Target, a bacterial NUDIX hydrolase: MTRDYPERPIVGVAAVVIEDDRVVLVRRGRPPAYGEWSLPGGAVEPGESLEEAVVREVAEEIGLTVEVVEVVAVLDRIFWDQEGEVHYHYVLIDFLCRKTGGNLQASSDAISCSQVPFSALAQYNLTKETREVIGKAYQRVSGGSPPIYTVKTATSIPS

Starting minibinder: GPKPFPSHNPPVDNDRVYYRAKSIARELLAEHGSDVEESEVLARLIEIGKREGKIPKITLELIRQIIDSVIEEEEAAQ

Structure prediction before any mutation:
């Protein structure tokens, strides 16, 4: 019943929006991972740069104006179905972003959002991948320099 | 098809509830011609869930959002 099965990989962007030791999380309003907490973001549209896409998605989903600081991760997210066919195939570029304006409000593809202190992230049911990306972004803000590119192998079982 | 919505997260079982709600909303919109009550969609989801031994994990607010997106899609297809 699920959709996608793309003819080619899809390029997506996501934002780690950090302000005052807090990160913005969104609850996904449609598949894949409907209802799960994650980072704001979406697909890159034809004619957009990656930075244009992430700024647009943040504004659309959570009502914030941000400036892009830097890329903190590039991930392969590939999910196979039980038949061994590629159900989803994403190349995700994750940006560290700084809030410059707006008021936090979930809309568009986000059903809710929260500005979460790093000390409270354990209270949210986040995937390992999402936690790792947030951690890399936080290290950059705190003076660390984690690797920009990471290759990840996705689990193969959608339910 | 629908616009891609990339995710770090893998697909989940609850994605099925989303697609079922969307399908039900389309059917009811075709029958009513203008709008759909979220309680009607929920009632059908509960009926399906009873046959599968599962309680649908979805709120009326989310169903309302799904109905509104279906209305937008149908209007754009005109």
């Amino acid at each position: 019943m699920t959709r996608d099965y793309p003819e080619r990989p899809i390029v997506g962007v996501a934002a780690v929006v950090i302000e005052d030791d807090r990160v913005v999380l969104v609850r996904r309003g449609r598949p894949p991972a409907y209802g799960e907490w994650s980072l704001p973001g979406g697909a890159v549209e034809p004619g957009e740069s990656l930075e244009e896409a992430v700024v647009r998605e943040v504004a659309e989903e959570i009502g914030l104006t941000v400036e892009v600081v830097e890329v903190v991760a590039v991930l392969d997210r590939i999910f196979w179905d039980q038949e061994g066919e590629v159900h989803y195939h994403y190349v995700l570029i994750d940006f560290l972003c700084r809030k410059t304006g707006g008021n936090l409000q979930a809309s568009s593809d986000a059903i809710s959002c929260s500005q979460v202190p790093f000390s409270a992230l354990a209270q949210y049911n986040l995937t390992k991948e999402t936690r790792e990306v947030i951690g890399k972004a936080y290290q950059r803000v705190s003076g660390g320099s984690p690797p920009i590119y990471t290759v990840k192998t996705a689990t193969s079982i959608p339910s | 098809g629908p616009k891609p919505f990339p995710s770090h997260n893998p697909p989940v079982d609850n994605d099925r509830v989303y697609y079922r709600a969307k399908s039900i909303a389309r059917e009811l919109l075709a029958e009513h011609g203008s709008d759909v009550e979220e309680s009607e969609v929920l009632a059908r989801l509960i009926e399906i869930g009873k046959r599968e031994g599962k309680i649908p994990k979805i709120t009326l607010e989310l169903i309302r959002q799904i109905i509104d997106s279906v209305i937008e899609e149908e209007e754009a297809a005109q």

Every structure and binding effect here is a computed estimate, and none has been measured.

## Variant 1

Binder Asp15, in helix 1, rests against target Pro31 and Pro32 and hydrogen-bonds to the backbone of Ala33 and Tyr34. After p.Asp15Ala, does predicted binding go down?

Yes, sharply, and no reliable binding pose emerges. Alanine's side chain cannot accept hydrogen bonds, which probably removes an anchor on this target loop. The starting design remains the parent sequence, the best so far and the basis for the next variant.

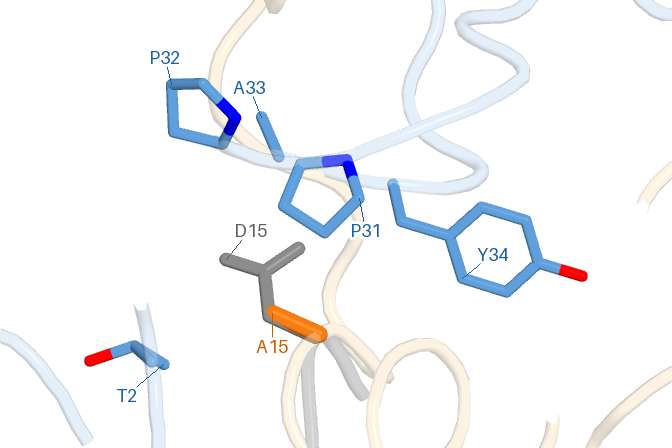
p.Asp15Ala near target Pro31 to Tyr34, with the old side chain gray, the new one orange and target residues blue. Dashes in these pictures mark polar contacts in a single prediction; the discussion ignores those that don't recur across predictions.

## Variant 2

In the binder's N-terminal loop, Phe5 lies against target Arg28, Arg30 and Asp109, while binder Val12 meets target Ala33 and Glu36. Gain, loss or no change from p.Phe5Arg/p.Val12Ile?

A large predicted loss, with no trustworthy pose, so neither substitution stays. The target's arginines may repel the new one, though isoleucine could also contribute.

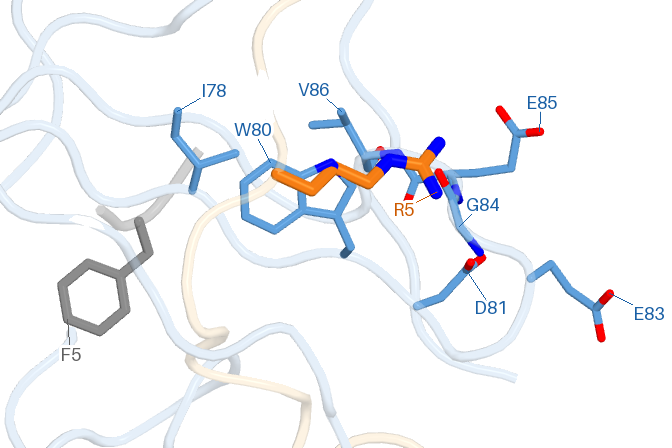
p.Phe5Arg overlaid on the parent pose, with target Trp80, Asp81 and Glu83.

## Variant 3

Binder loop residue Pro6 nestles against target Gly12, Gly42, Ala43 and Tyr90, and binder Asp15 holds the target backbone. What is the predicted effect of p.Pro6Thr/p.Asp15Ala?

Negative, strongly, and the pair is dropped. The binder cannot be placed reliably. Alanine was already damaging alone, so threonine's role is unresolved.

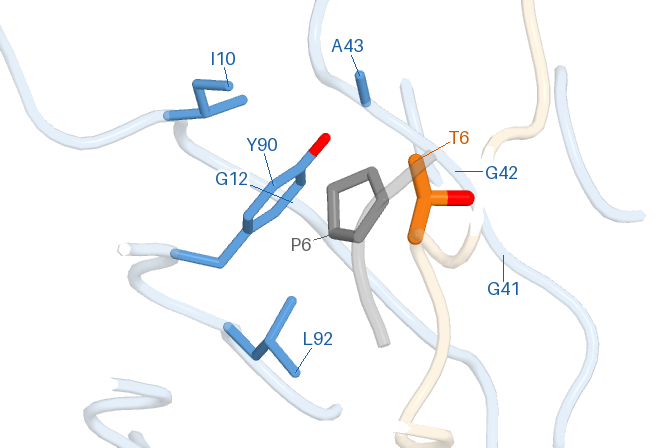
p.Pro6Thr among target Gly12, Gly42, Ala43 and Tyr90.

## Variant 4

Binder Phe5 contacts target Arg28 and Arg30, binder loop residue Pro10 touches target Phe79, and binder Asp15 bonds to target Ala33 and Tyr34. Does p.Phe5Leu/p.Pro10Tyr/p.Asp15Ser lower predicted binding?

Yes, greatly, and the parent sequence stands. The pose is uncertain. Serine may be too short to replace aspartate's bonds, but the three substitutions cannot be separated.

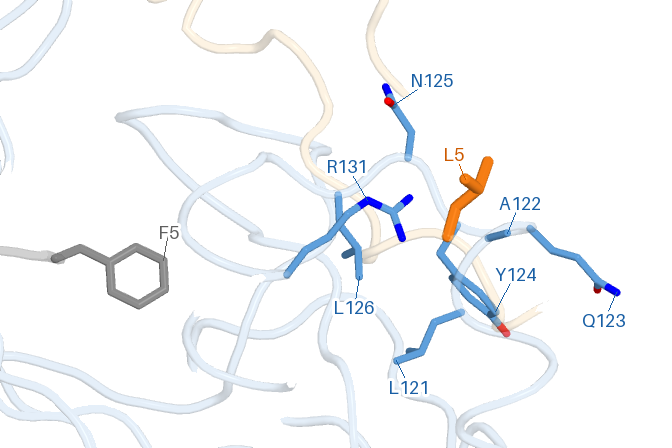
p.Phe5Leu overlaid on the parent pose, with target Tyr124, Asn125 and Leu126.

## Variant 5

Binder Phe5 leans on target arginines, Asp13 in binder helix 1 has no lasting contact, and Gln65 in binder helix 3 grazes target Ile111. Gain, loss or no change from p.Phe5Asn/p.Asp13Tyr/p.Gln65Asn?

A heavy predicted loss, without a dependable pose, and all three are discarded. Asparagine lacks a broad ring to lay against arginine, which is one possible cause.

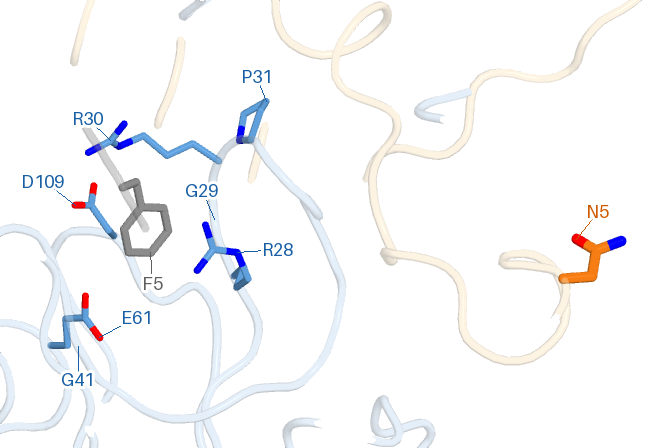
p.Phe5Asn overlaid on the parent pose, with target Arg28, Arg30 and Asp109.

## Variant 6

Binder loop residue Lys3 forms a salt bridge with target Glu45. Binder Phe5 meets target Arg28, while Ser23 in binder helix 1 has no stable partner. How does p.Lys3Arg/p.Phe5Arg/p.Ser23Asn affect predicted binding?

Negatively, by a wide margin, so none is kept. No clear pose results. Position 3 retains its charge, making the lost ring a likelier, though unproven, cause.

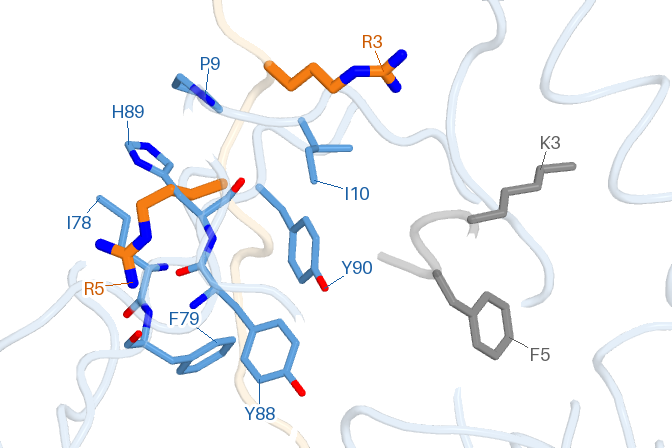
p.Lys3Arg/p.Phe5Arg overlaid on the parent pose, with target Ile10, Phe79 and Tyr88.

## Variant 7

Binder Lys3 pairs with target Glu45, and Tyr18 in binder helix 1 covers target Arg30, Pro31 and Tyr34. After p.Lys3Thr/p.Tyr18Ile, does predicted binding fall?

Yes, steeply, and the parent sequence is retained. The binder's placement becomes doubtful, perhaps through losing the salt bridge, the aromatic surface or both.

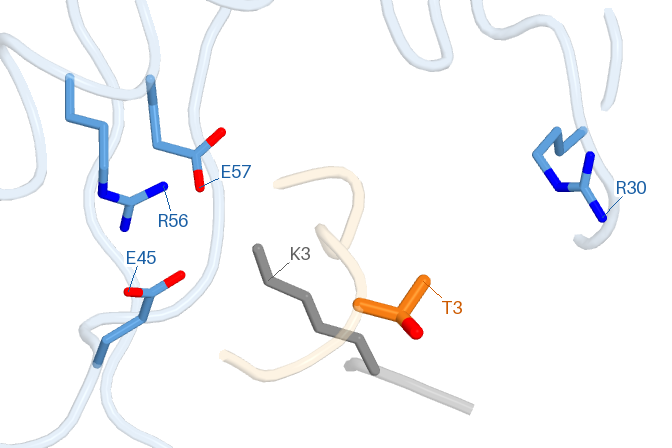
p.Lys3Thr with target Arg30, Glu45 and Arg56.

## Variant 8

Binder Pro2, near the chain's tip, brushes target Arg3, while binder Asp15 sits against target Pro31 to Tyr34. Gain, loss or no change from p.Pro2Ile/p.Asp15Tyr?

A large predicted loss, and both are set aside. No convincing complex forms in the prediction. Bulky, neutral tyrosine probably cannot reproduce aspartate's close approach to the backbone.

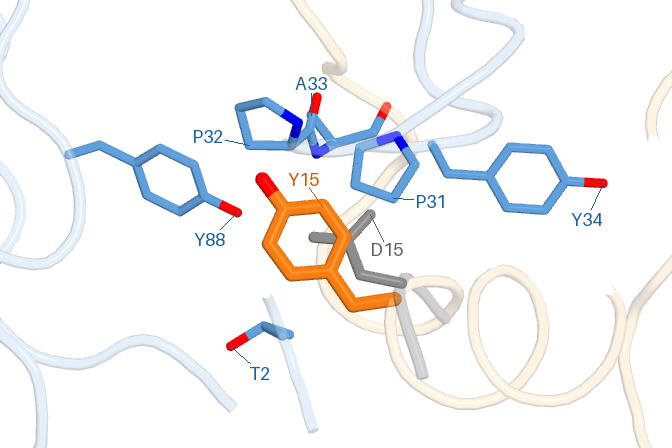
p.Asp15Tyr overlaid on the parent pose, with target Pro31 to Tyr34.

## Variant 9

Binder Pro6 fits beside target Gly42 and Tyr90. Binder Asp15 bonds to target Tyr34, which binder loop residue Ile58 only skims. What is the predicted effect of p.Pro6Gln/p.Asp15Glu/p.Ile58Leu?

Negative, severely, so nothing carries forward. The pose is unresolved. Glutamate keeps the charge but may overreach, and glutamine gives up proline's rigidity; either could matter.

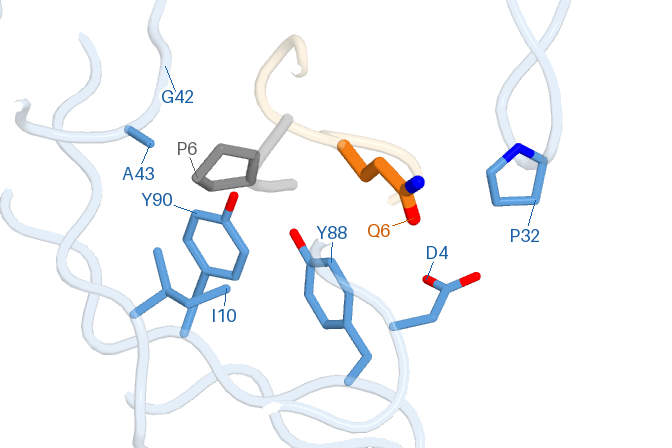
p.Pro6Gln with target Gly42, Ala43 and Tyr90.

## Variant 10

Binder Phe5 lies against target Arg28, Arg30 and Asp109, and its backbone bonds to that same Arg28. Does p.Phe5Arg alone reduce predicted binding?

Yes, clearly, though less than the combinations containing it, and it is rejected. Again there is no reliable pose. A flexible, positive side chain seems a poor replacement for a ring beside arginines.

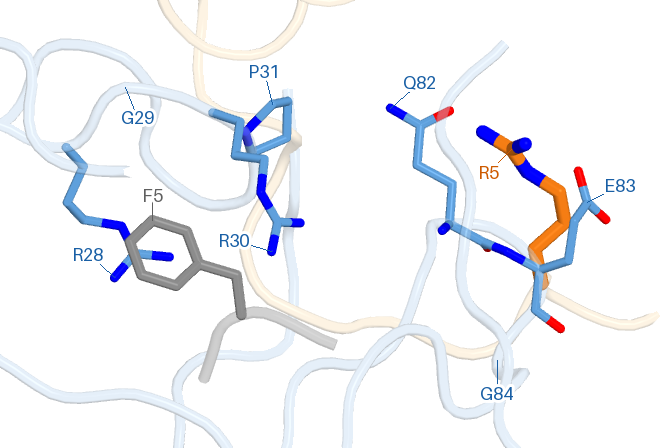
p.Phe5Arg overlaid on the parent pose, with target Arg28, Arg30 and Glu83.

## Variant 11

Binder loop residue Ser7 lightly touches its target neighbours, including Arg28, Pro32, Ala33 and Leu92. Gain, loss or no change from p.Ser7Ile?

A large predicted loss, so serine stays. The variant has no well-defined placement. Light contacts all around may indicate a confined space with no room for a larger, branched side chain.

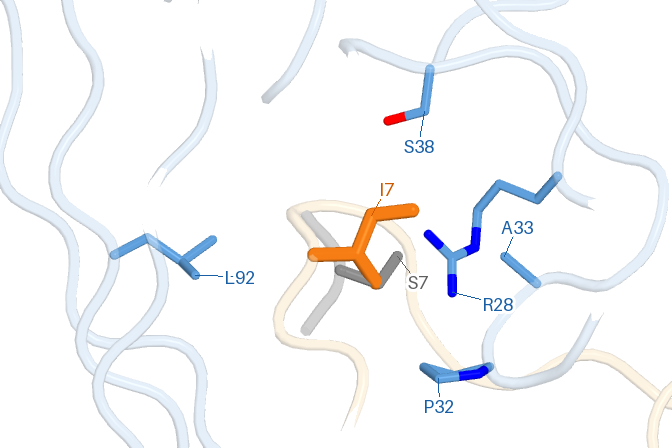
p.Ser7Ile among target Arg28, Pro32, Ala33 and Leu92.

## Variant 12

Binder Lys3 pairs with target Glu45, and binder Pro6 tucks against target Gly12 and Gly42. What does p.Lys3Tyr/p.Pro6Phe do to predicted binding?

Weakens it, greatly, and neither is adopted. The pose cannot be trusted. Tyrosine cannot form the salt bridge, and phenylalanine may crowd the target backbone, but their shares are unknown.

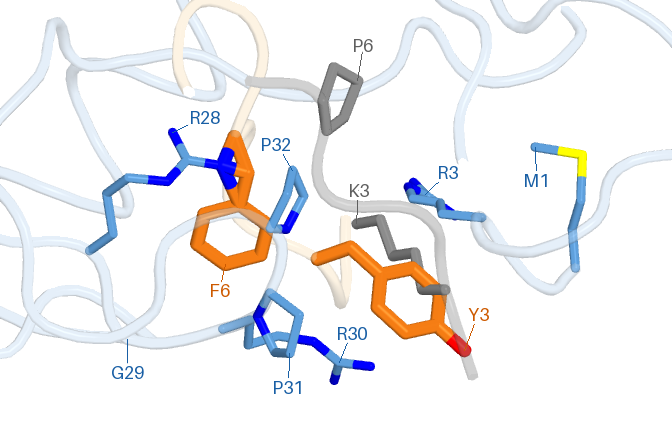
p.Lys3Tyr/p.Pro6Phe with target Arg3, Arg28 and Arg30.

## Variant 13

Binder loop residue Asn9 touches target Ala33 and Thr127 and hydrogen-bonds to the Trp37 backbone. Binder Tyr18 covers target Pro31 and Tyr34. After p.Asn9Gln/p.Tyr18Ser, does predicted binding drop?

Yes, far below that of the parent sequence, which is kept. No credible pose appears. Glutamine's extra length may misplace the amide, while serine removes most of tyrosine's packing surface.

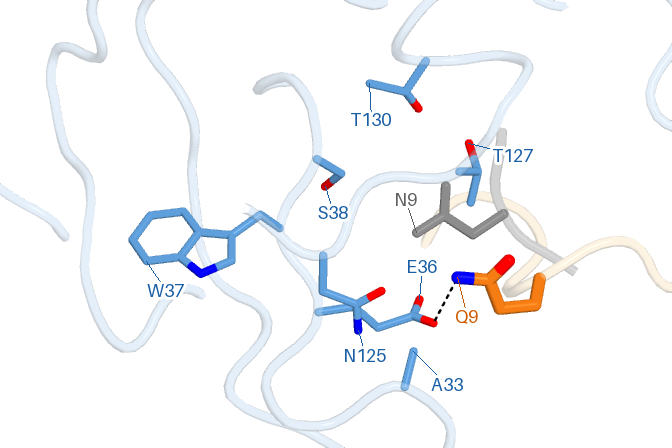
p.Asn9Gln with target Ala33, Trp37 and Thr127.

## Variant 14

Binder Phe5 meets target Arg28, Arg30 and Asp109, and binder Val12 meets target Ala33 and Glu36. Tyr19 in binder helix 1 touches target Thr2, Arg3 and Pro31. Gain, loss or no change from p.Phe5Tyr/p.Val12Thr/p.Tyr19Phe?

A predicted gain, and all three enter the parent sequence. Binder Tyr5 keeps the ring's contacts and adds hydrogen bonds to target Glu61 and the Asp109 backbone. Binder Thr12 makes only glancing contact, while Phe19 rests on target Met1, Thr2 and Pro31. The hydroxyl at position 5 is a plausible cause, though it is not tested alone.

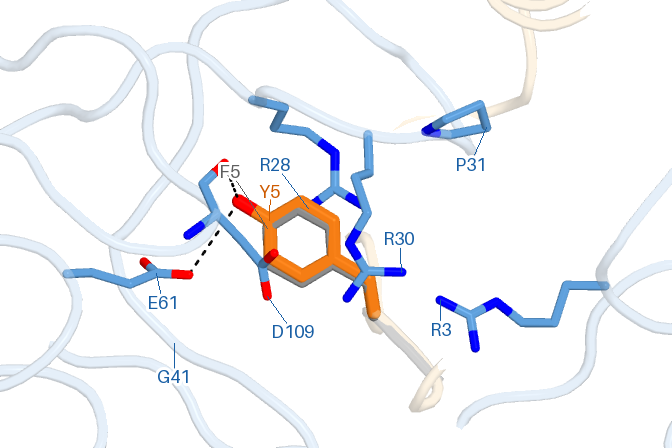
p.Phe5Tyr with target Arg28, Arg30, Glu61 and Asp109.

## Variant 15

In binder helix 3, Leu62 lies against target Tyr34 and Ile111, and binder Ser69 makes no consistent contact. What is the predicted effect of p.Leu62Met/p.Ser69Thr?

Positive, and both carry forward. Binder Met62 keeps the same partners, and Thr69 gains none. Flexible methionine may fit this hydrophobic patch better, but the contacts do not explain the improvement.

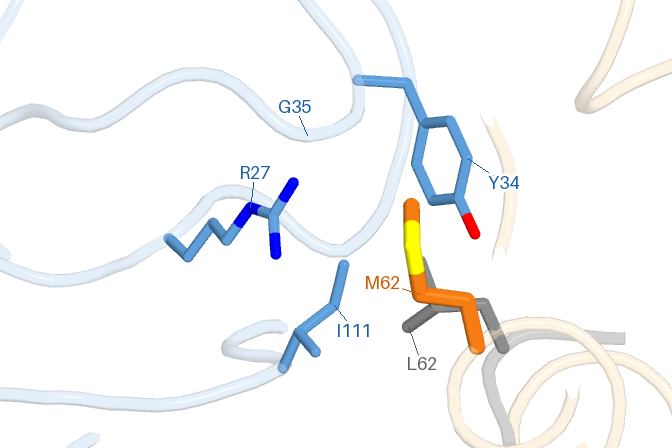
p.Leu62Met beside target Tyr34 and Ile111.

## Variant 16

Ala25 in binder helix 1 has no regular target partner. Binder Gln65 now lies against target Ile111 and bonds to its backbone. Does p.Ala25Val/p.Gln65His lower predicted binding?

No, it rises instead, giving a new parent sequence. Binder His65 contacts target Gly29 and Ile111 and bonds to the Ser108 backbone. Binder Glu61 now reaches target Ile111, while target Tyr34 gains packing from binder Ile66 and a hydrogen bond from the binder's Met62 backbone. Helix 3 may be better seated, and binder Val25, still without a partner, could help indirectly.

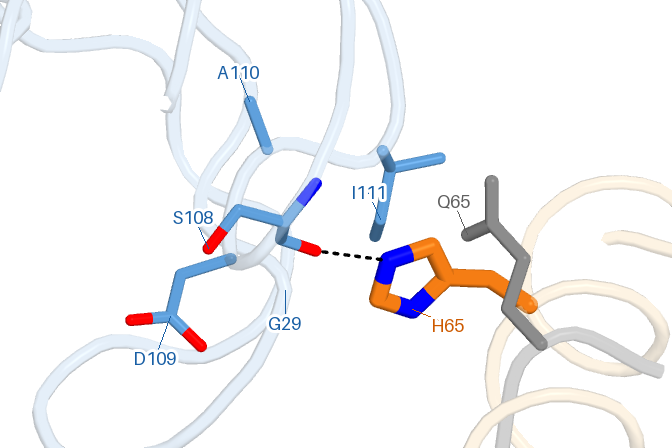
p.Gln65His with target Gly29, Ser108 and Ile111.

## Variant 17

Ile66 in binder helix 3 presses against target Tyr34. Gain, loss or no change from p.Ile66Met?

A predicted gain, and methionine is kept. Yet binder Met66 only grazes target Tyr34, binder Met62 loses its backbone bond to that residue, and binder His65 leaves target Gly29. These contacts do not account for the result.

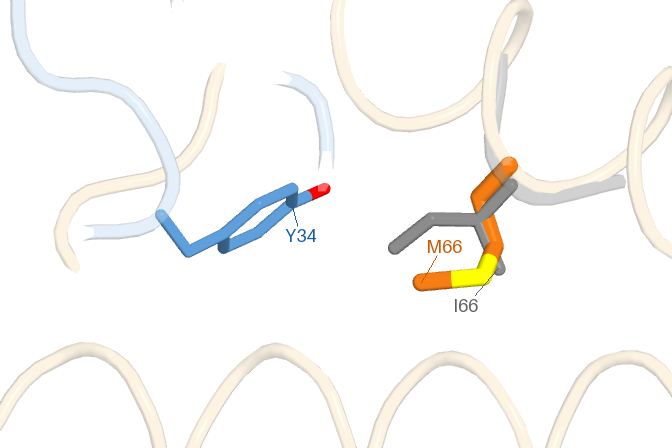
p.Ile66Met beside target Tyr34.

## Variant 18

Binder Asn9 still touches target Ala33 and Thr127 and bonds to the Trp37 backbone. What is the predicted effect of p.Asn9Arg?

Negative, strongly, so asparagine stays. Binder Arg9 forms a salt bridge with target Glu36, contacts Phe79 and pairs backbone to backbone with Trp80. The pose shifts, adding contacts with target Tyr34, but binder Lys3 loses target Arg30 and Glu45, and binder Pro4 loses target Ile10. Arginine probably cannot fit asparagine's site and displaces the loop.

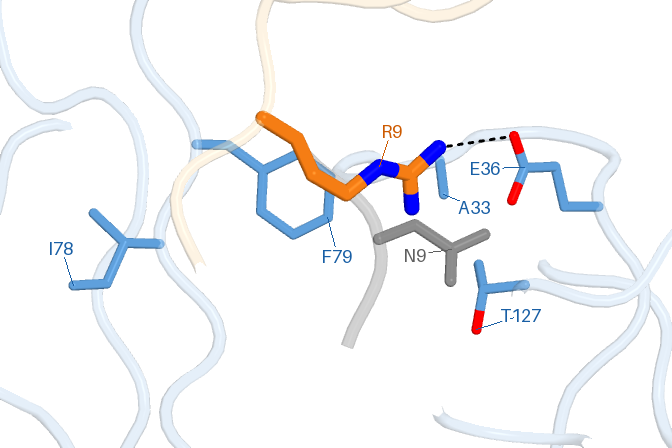
p.Asn9Arg with the parent overlaid on the new pose, near target Glu36, Phe79 and Thr127.

## What the predictions favor

The best design is variant 17, predicted to bind far better than the start: GPKPYPSHNPPTDNDRVYFRAKSIVRELLAEHGSDVEESEVLARLIEIGKREGKIPKITLEMIRHMIDTVIEEEEAAQ

It carries p.Phe5Tyr/p.Val12Thr/p.Tyr19Phe/p.Ala25Val/p.Leu62Met/p.Gln65His/p.Ile66Met/p.Ser69Thr.

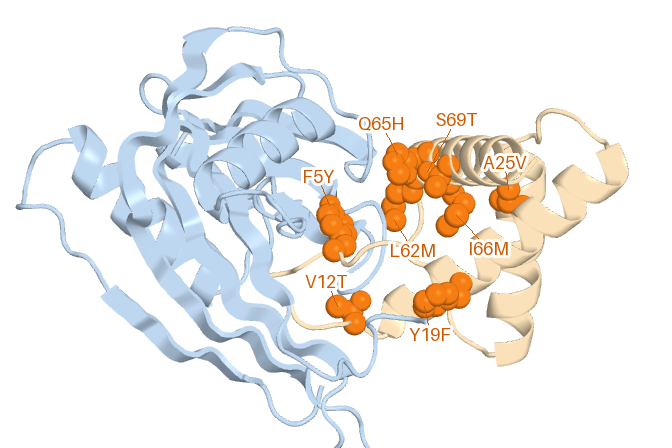
The final complex, with the target pale blue, the binder pale orange and substituted side chains as orange spheres.

The binder's N-terminal loop carries much of the modelled interface. Predictions favor an aromatic ring at position 5 against the target's arginines, with tyrosine offering extra hydrogen bonds, small serine at 7 and compact asparagine at 9. Binder Lys3 and Pro6 look worth keeping, though they change only in combinations. Binder His8, bonded to target Asp94, is untested.

In binder helix 1, the favored arrangement has Asp15 holding the target's Ala33 and Tyr34 backbone, probably supported by an aromatic residue at binder position 18. In helix 3, it has Met62 and His65 against target Ile111, each introduced alongside another substitution, and Met66, which helps on its own for unclear reasons.

The predictions argue against arginine at binder positions 5 or 9, branched bulk at 7 and removing the aspartate at 15. A new salt bridge is unlikely to pay if it unseats the loop.